User: The target is a CBS domain-containing protein from Archangium.

Target sequence: MWVRDVMARGVAVVRPETSFREAVARMRQSRCPLVVVWDGQDIHGLVTMRALVLGAEAWAQGYPIHGVGDVVSHDFILTHEGEAVTELARRLIHAGARRAIVVDGDMRAVGLVSPLELARVDTTGRASELGPQHPPHQDAEAP

Starting nanobody, numbered sequentially: QVQLVESGGGLVQPGRSLRLSCAASGYTSRIILMAWYRQAPGKQRELVASILIYGATLYADSVKGRFTISRDNGKNTVYLQMNSLKPEDTAVYYCNVDDSDYWGQGTQVTVSS

This is the structural model for those sequences.
Amino acid sequence: MWVRDVMARGVAVVRPETSFREAVARMRQSRCPLVVVWDGQDIHGLVTMRALVLGAEAWAQGYPIHGVGDVVSHDFILTHEGEAVTELARRLIHAGARRAIVVDGDMRAVGLVSPLELARVDTTGRASELGPQHPPHQDAEAP
Amino acid sequence: QVQLVESGGGLVQPGRSLRLSCAASGYTSRIILMAWYRQAPGKQRELVASILIYGATLYADSVKGRFTISRDNGKNTVYLQMNSLKPEDTAVYYCNVDDSDYWGQGTQVTVSS
């Protein structure tokens, strides 16, 4: 079982200076609940819809923030499509990270792996067709 | 291992106050967003308040003016000061960090006359 077999695809990628409103629009057009922030060379991290909304509110209140780069979470590691899912799961535990960004040879984000994707594999030994299991508004348990 | 530990709940009369705390441990990077949610029996979990590392806050309409969220970034701890409590505030209260799938055990708040 490889990362490419379980990863979420279609993640929105934006630059650190991207406005909160533009990032919200980009996230709504994607199927992924996160935005990856990338400066053309390095991945800075991940931003959630709530962080975008509250970042926009903070900007409107006059806090000295200007774009999504100011609300980036560093709670991630990098992986690639050819990594074994079991090895990625071990790396996530050791790093204390809950999410992995799947990159290609040019450091471009091509997918996302979260506890949700890993839980699907753990129950069947392979990826399965699932709807949302651990949305933030549900009584979900992290693996 | 990351952990979220909520505390400070209890049984109180309407009009009284409670202060909730949630300590987040095991995190290796800055926590950008902390939040409180609540879930009453038979209802969906709902957002109560959220706070950015920079201090900006957002409140549900039902608690504005009565509840105050705050955080101590040095301790990775988020607080919820709940004043003028009403029976409809009765719920299990949960904290959340960075909109993750991970939830603590919650703390019960019961407001009854």

Expert: All structures and binding effects here are computed rather than measured.

User: What happens with Leu33 to Ile and Tyr54 to Asp? Binder Leu33 rests against target Arg50, while Tyr54 contacts target Ile65 and Asp70, hydrogen-bonding to the latter's backbone.

Expert: The pair is predicted to be very harmful, and no reliable binding position emerges. Trading a ring for a negative charge near target Asp70 may be responsible, though Ile33 could contribute.

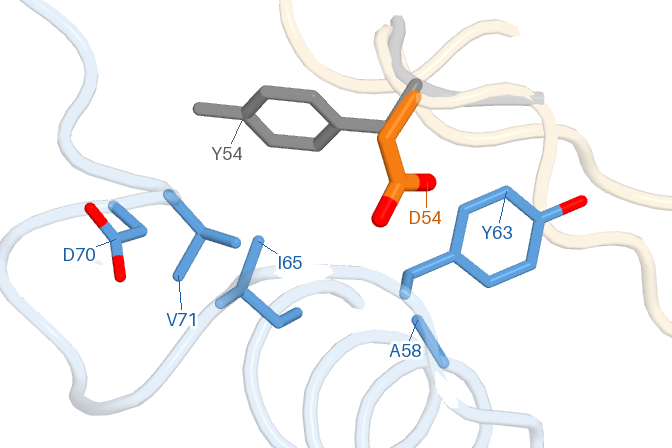
Tyr54 to Asp on the earlier pose, near target Ile65 and Asp70, with the old side chain gray, the new orange and target residues blue. The close-ups each come from a single predicted structure, whose polar contacts are dashed; the text follows the consensus of the predictions, so the two can differ.

User: And Leu58 to Gly with Tyr102 to Lys? The originals graze target Leu54 and Arg98, respectively.

Expert: This mutant ranks far worse than the reference, still the starting design, and its placement is uncertain. Glycine may loosen CDR2, or lysine may repel target Arg98.

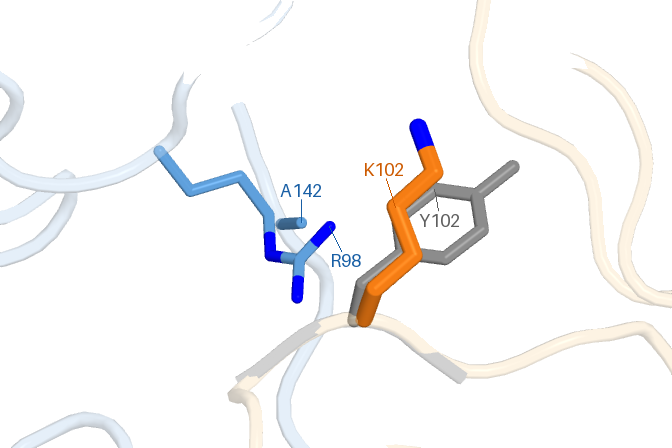
Tyr102 to Lys on the earlier pose, with target Arg98 and Ala142.

User: What about Ile51 to Trp, where the isoleucine only brushes target Leu54?

Expert: It is predicted to bind much worse, with no dependable pose. This position usually faces the nanobody's core, so tryptophan may distort the base of CDR2.

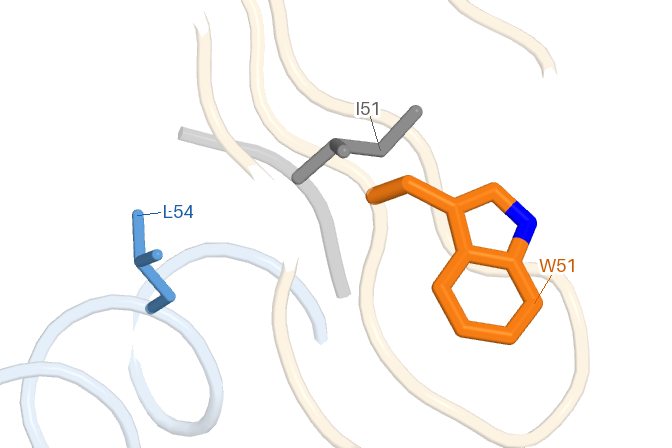
Ile51 to Trp, with target Leu54.

User: How do Thr28 to Val and Asp98 to Ile fare? Thr28 has no lasting target contact, and Asp98 lightly touches target Thr48, Ser73 and Arg99.

Expert: Together they are computed to be strongly unfavorable, leaving the complex poorly defined. Isoleucine plausibly suits those polar neighbors less than aspartate, but neither change is isolated.

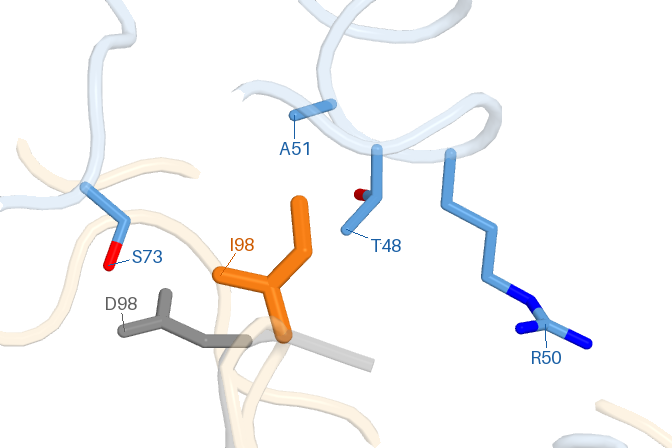
Asp98 to Ile on the earlier pose, near target Thr48 and Ser73.

User: Suppose Ile51 to Trp comes with Leu58 to Asn. Both originals skim target Leu54.

Expert: That ranks far worse, without a trustworthy pose. Trp51 alone does the same, so this says little about asparagine.

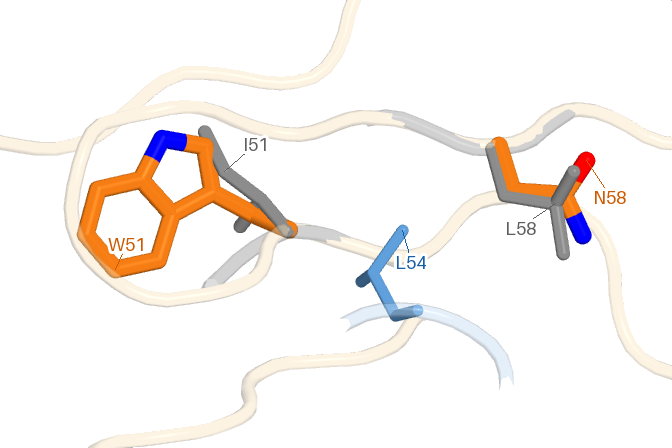
Leu58 to Asn and Ile51 to Trp on the earlier pose, with target Leu54.

User: What does Ser29 to Phe do? The serine, in CDR1, lies against target His74.

Expert: It is predicted to be helpful and becomes the reference. Phe29 contacts target His74 and Asp75, while binder Asp98 gains close contact and a hydrogen bond with target Ser73. The ring probably covers surface that serine cannot reach.

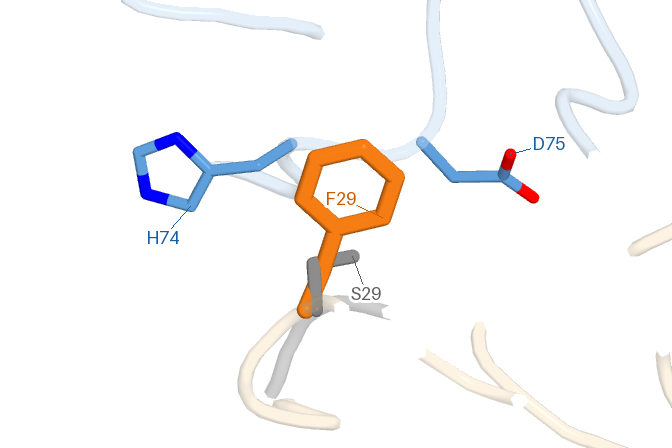
Ser29 to Phe, with target His74 and Asp75.

User: And Ser100 to Arg? This CDR3 serine just reaches target Arg99.

Expert: The change is predicted to be severely damaging, and no convincing complex forms. A long, positive side chain likely fits poorly beside target Arg98 and Arg99.

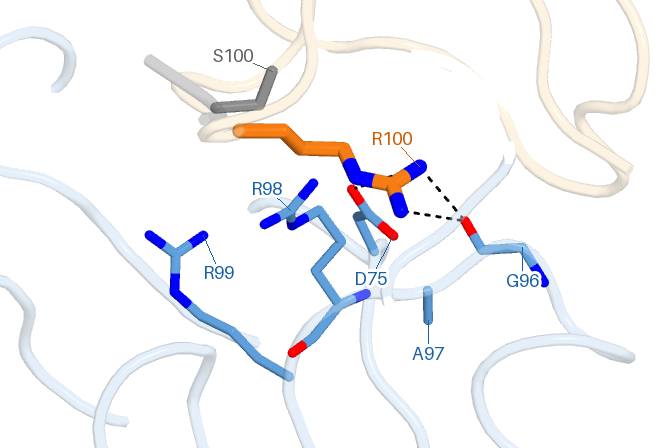
Ser100 to Arg, near target Arg98 and Arg99.

User: How about Ser50 to Tyr? The binder's serine has slight contact with target Arg50 and Leu54.

Expert: This ranks far below the reference, with an unresolved pose. There may be too little room for a ring against that target helix.

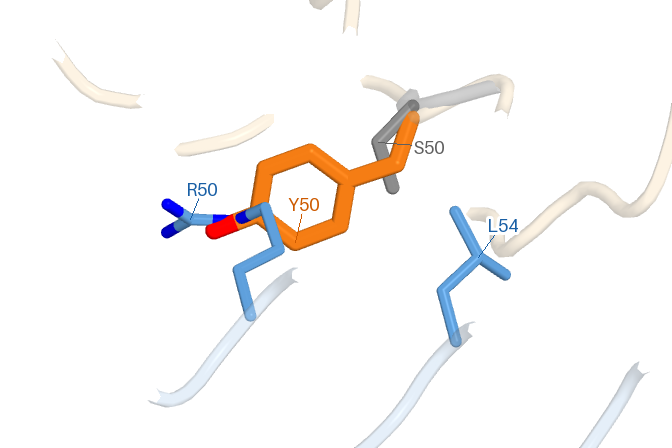
Ser50 to Tyr on the earlier pose, with target Arg50 and Leu54.

User: What of Phe29 to Tyr with Asp101 to Asn? Phe29 meets target His74 and Asp75, and Asp101 grazes target Arg98, Pro115 and Leu116.

Expert: The mutant is predicted to bind worse. Tyr29 keeps the same partners, while Asn101 only brushes target Arg98. Losing the negative charge near that arginine is a plausible cause, although the tyrosine hydroxyl could also matter.

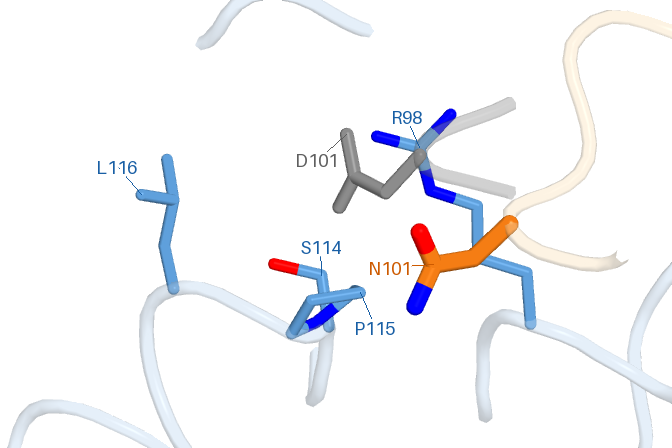
Asp101 to Asn, near target Arg98, Pro115 and Leu116.

User: And Phe29 to Gly with Arg30 to Pro? Phe29 covers target His74 and Asp75, and Arg30 lightly touches target Asp70.

Expert: These are computed to be highly unfavorable, with no credible placement. Glycine removes the ring and proline restricts the backbone, so either might unsettle CDR1.

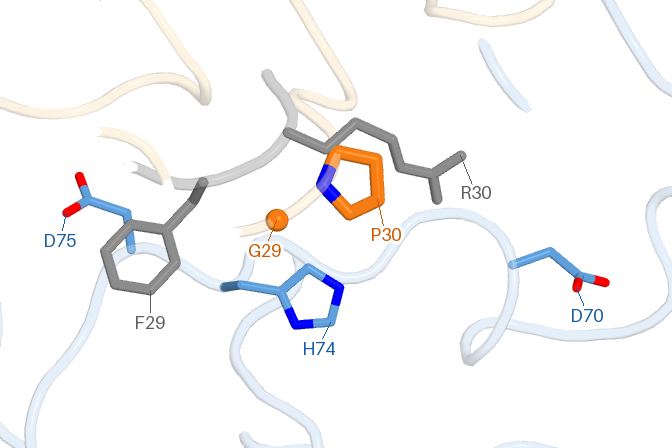
Phe29 to Gly and Arg30 to Pro, with target Asp70, His74 and Asp75.

User: What about Leu52 to Phe with Gly55 to Ser? Leu52 nestles against target Leu54 and Val71, and Gly55 skims target Tyr63.

Expert: The pair ranks much worse and yields no reliable pose. Phenylalanine may overfill the hydrophobic space, or the CDR2 turn may need glycine's flexibility.

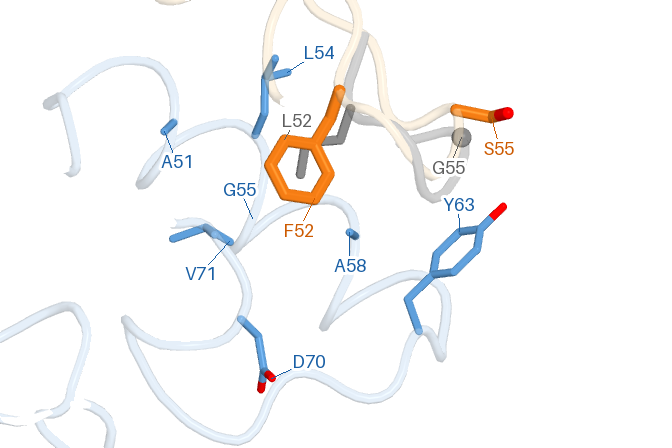
Leu52 to Phe and Gly55 to Ser, near target Leu54, Tyr63 and Val71.

User: How does Tyr54 to Glu do? The tyrosine now contacts target Tyr63, Ile65 and Asp70, with its hydrogen bond to the Asp70 backbone.

Expert: It is predicted to be very harmful. Glu54 only grazes those residues, the hydrogen bond disappears, and binder Asp98 loosens against target Ser73. This partly hydrophobic, partly acidic patch seems ill suited to a carboxylate.

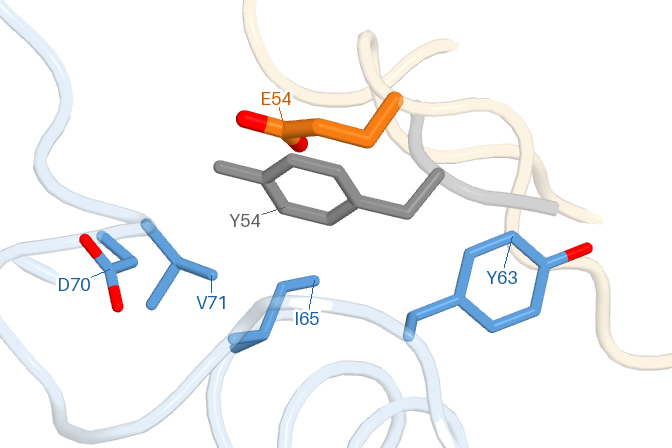
Tyr54 to Glu, with target Tyr63, Ile65 and Asp70.

User: And Tyr54 to Trp, starting from those same contacts?

Expert: It ranks worse, though less drastically. Trp54 lies against target Tyr63, Pro64 and Ile65 but loses Asp70 and the hydrogen bond. The site apparently favors tyrosine's combination of ring and hydroxyl.

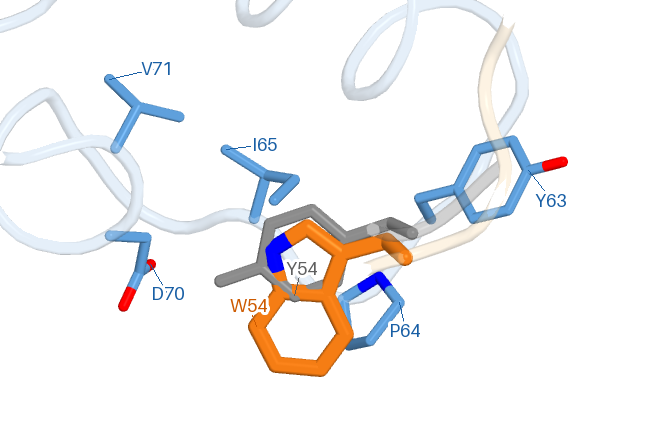
Tyr54 to Trp, near target Tyr63, Pro64, Ile65 and Asp70.

User: What happens with Ile53 to Trp and Ala56 to Phe? Ile53 makes no persistent target contact, and Ala56 touches target Ala58 and Tyr63.

Expert: The combination is predicted to be advantageous and is the new reference. The binder shifts, and Phe56 spreads over target Leu54, Glu57, Ala58, Gln61 and Tyr63. That broader coverage may explain the gain, but Trp53, still without steady contact, could act indirectly.

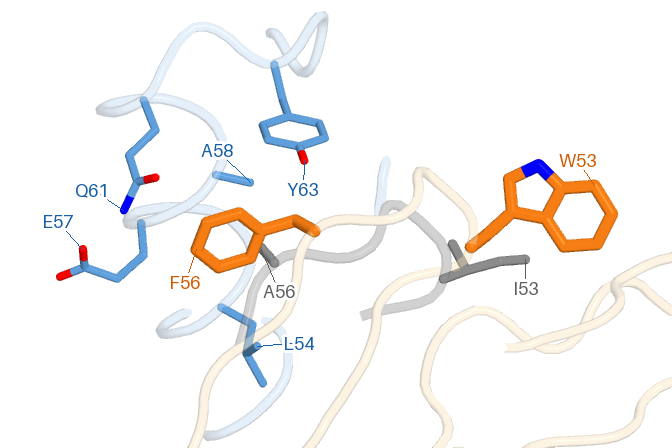
Ala56 to Phe and Ile53 to Trp, near target Leu54, Glu57, Gln61 and Tyr63.

User: And Leu58 to Met with Ser100 to Thr? Leu58 now sits against target Leu54, while Ser100 has no consistent partner.

Expert: This mutant is predicted to bind better, so it replaces the reference. In a shifted pose, Met58 stays on target Leu54, Thr100 meets target Arg98, and binder Asp98 gains a backbone hydrogen bond with target Arg99. Threonine may add contact without adding charge, though methionine could share the credit.

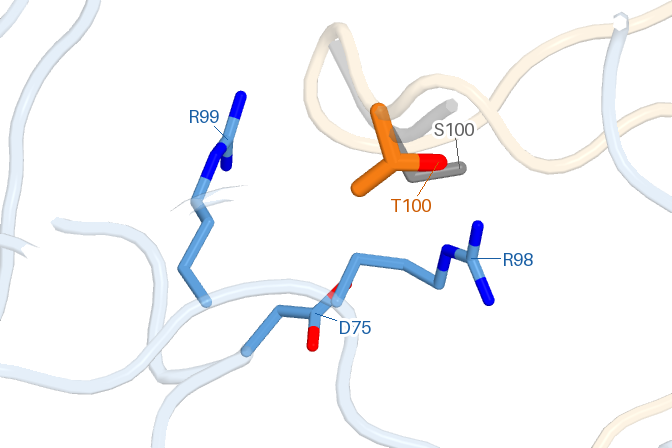
Ser100 to Thr, with the old binder laid onto the new pose, near target Arg98 and Arg99.

User: What about Ile32 to Asn with Asp101 to Ile? Ile32 lies along target Val71, Val72 and Ser73. Asp101 forms a salt bridge with target Arg98 and contacts Pro115.

Expert: They are computed to be unfavorable. The pose moves, with Asn32 contacting target Asp70 and Val71 and hydrogen-bonding to the Val72 backbone. Ile101 touches target Arg98 without a salt bridge, and binder Tyr54 loses its hydrogen bond. New links, including a salt bridge from binder Arg30 to target Asp70, apparently fail to compensate.

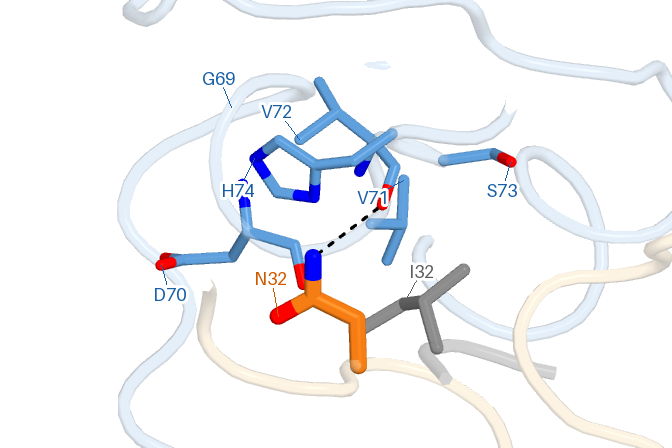
Ile32 to Asn, near target Asp70, Val71, Val72 and Ser73.

User: And Phe29 to Leu with Phe56 to Val? Phe29 contacts target His74 and Asp75, and Phe56 spans target Leu54, Glu57, Ala58, Gln61 and Tyr63.

Expert: The pair is predicted to be tolerated, ranking about level with the reference, which stays. Leu29 keeps target His74, and Val56 keeps target Glu57, Ala58 and Tyr63. As the pose shifts, binder Arg30 gains a hydrogen bond to the target's Asp70 backbone, perhaps offsetting the lost contact. Neither ring appears essential.

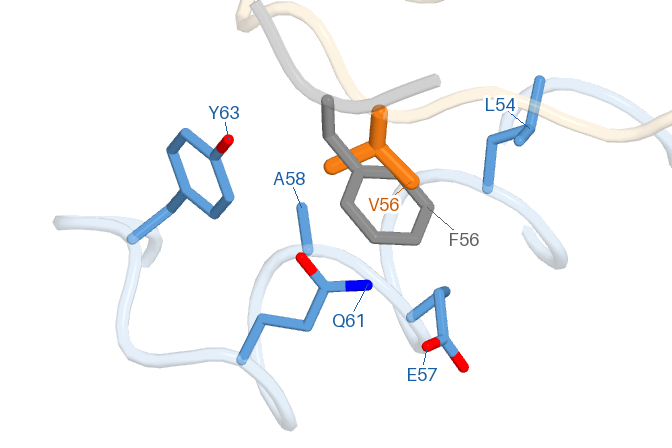
Phe56 to Val, near target Glu57, Ala58 and Tyr63.

User: Which design is best overall?

Expert: The one carrying Ser29 to Phe, Ile53 to Trp, Ala56 to Phe, Leu58 to Met and Ser100 to Thr. It ranks far better than the start, and its interface is confidently predicted.

Final sequence: QVQLVESGGGLVQPGRSLRLSCAASGYTFRIILMAWYRQAPGKQRELVASILWYGFTMYADSVKGRFTISRDNGKNTVYLQMNSLKPEDTAVYYCNVDDTDYWGQGTQVTVSS

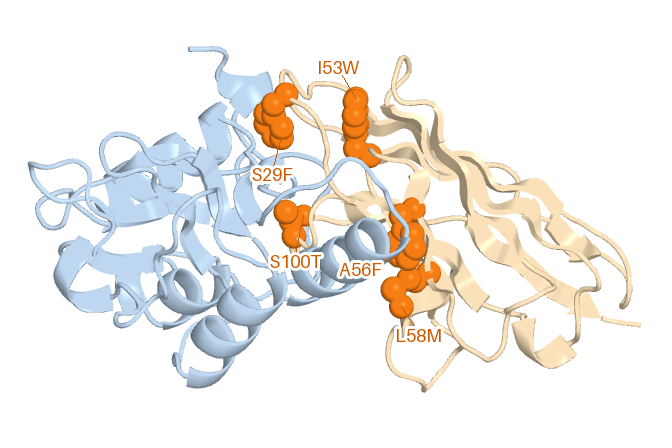
The whole final complex, with the target pale blue, the binder pale orange and changed side chains as orange spheres.

User: What does this target want from a binder?

Expert: The predictions favor hydrophobic contact from CDR1 and CDR2, with acidic residues in CDR3. Binder Phe29 covers target His74, and Ile32 follows target Val71 to Ser73. Binder Leu52, Phe56 and Met58 gather around target Leu54, while Tyr54 supplies a ring for target Ile65 and a hydrogen bond to the Asp70 backbone. Smaller hydrophobic residues seem acceptable at binder positions 29 and 56.

In CDR3, Asp98 hydrogen-bonds to target Ser73, Asp99 pairs with target Arg50 and Thr48, and Thr100 and Asp101 meet target Arg98. Binder Leu33, Tyr37 and Leu47 also surround target Arg50, although they and Asp99 are never varied alone.

The predictions argue against large rings at binder positions 50 and 51, replacing Tyr54, especially with an acid, and arginine at 100. Removing the charge from binder Asp98 or Asp101 also looks risky, though that evidence comes only from paired changes.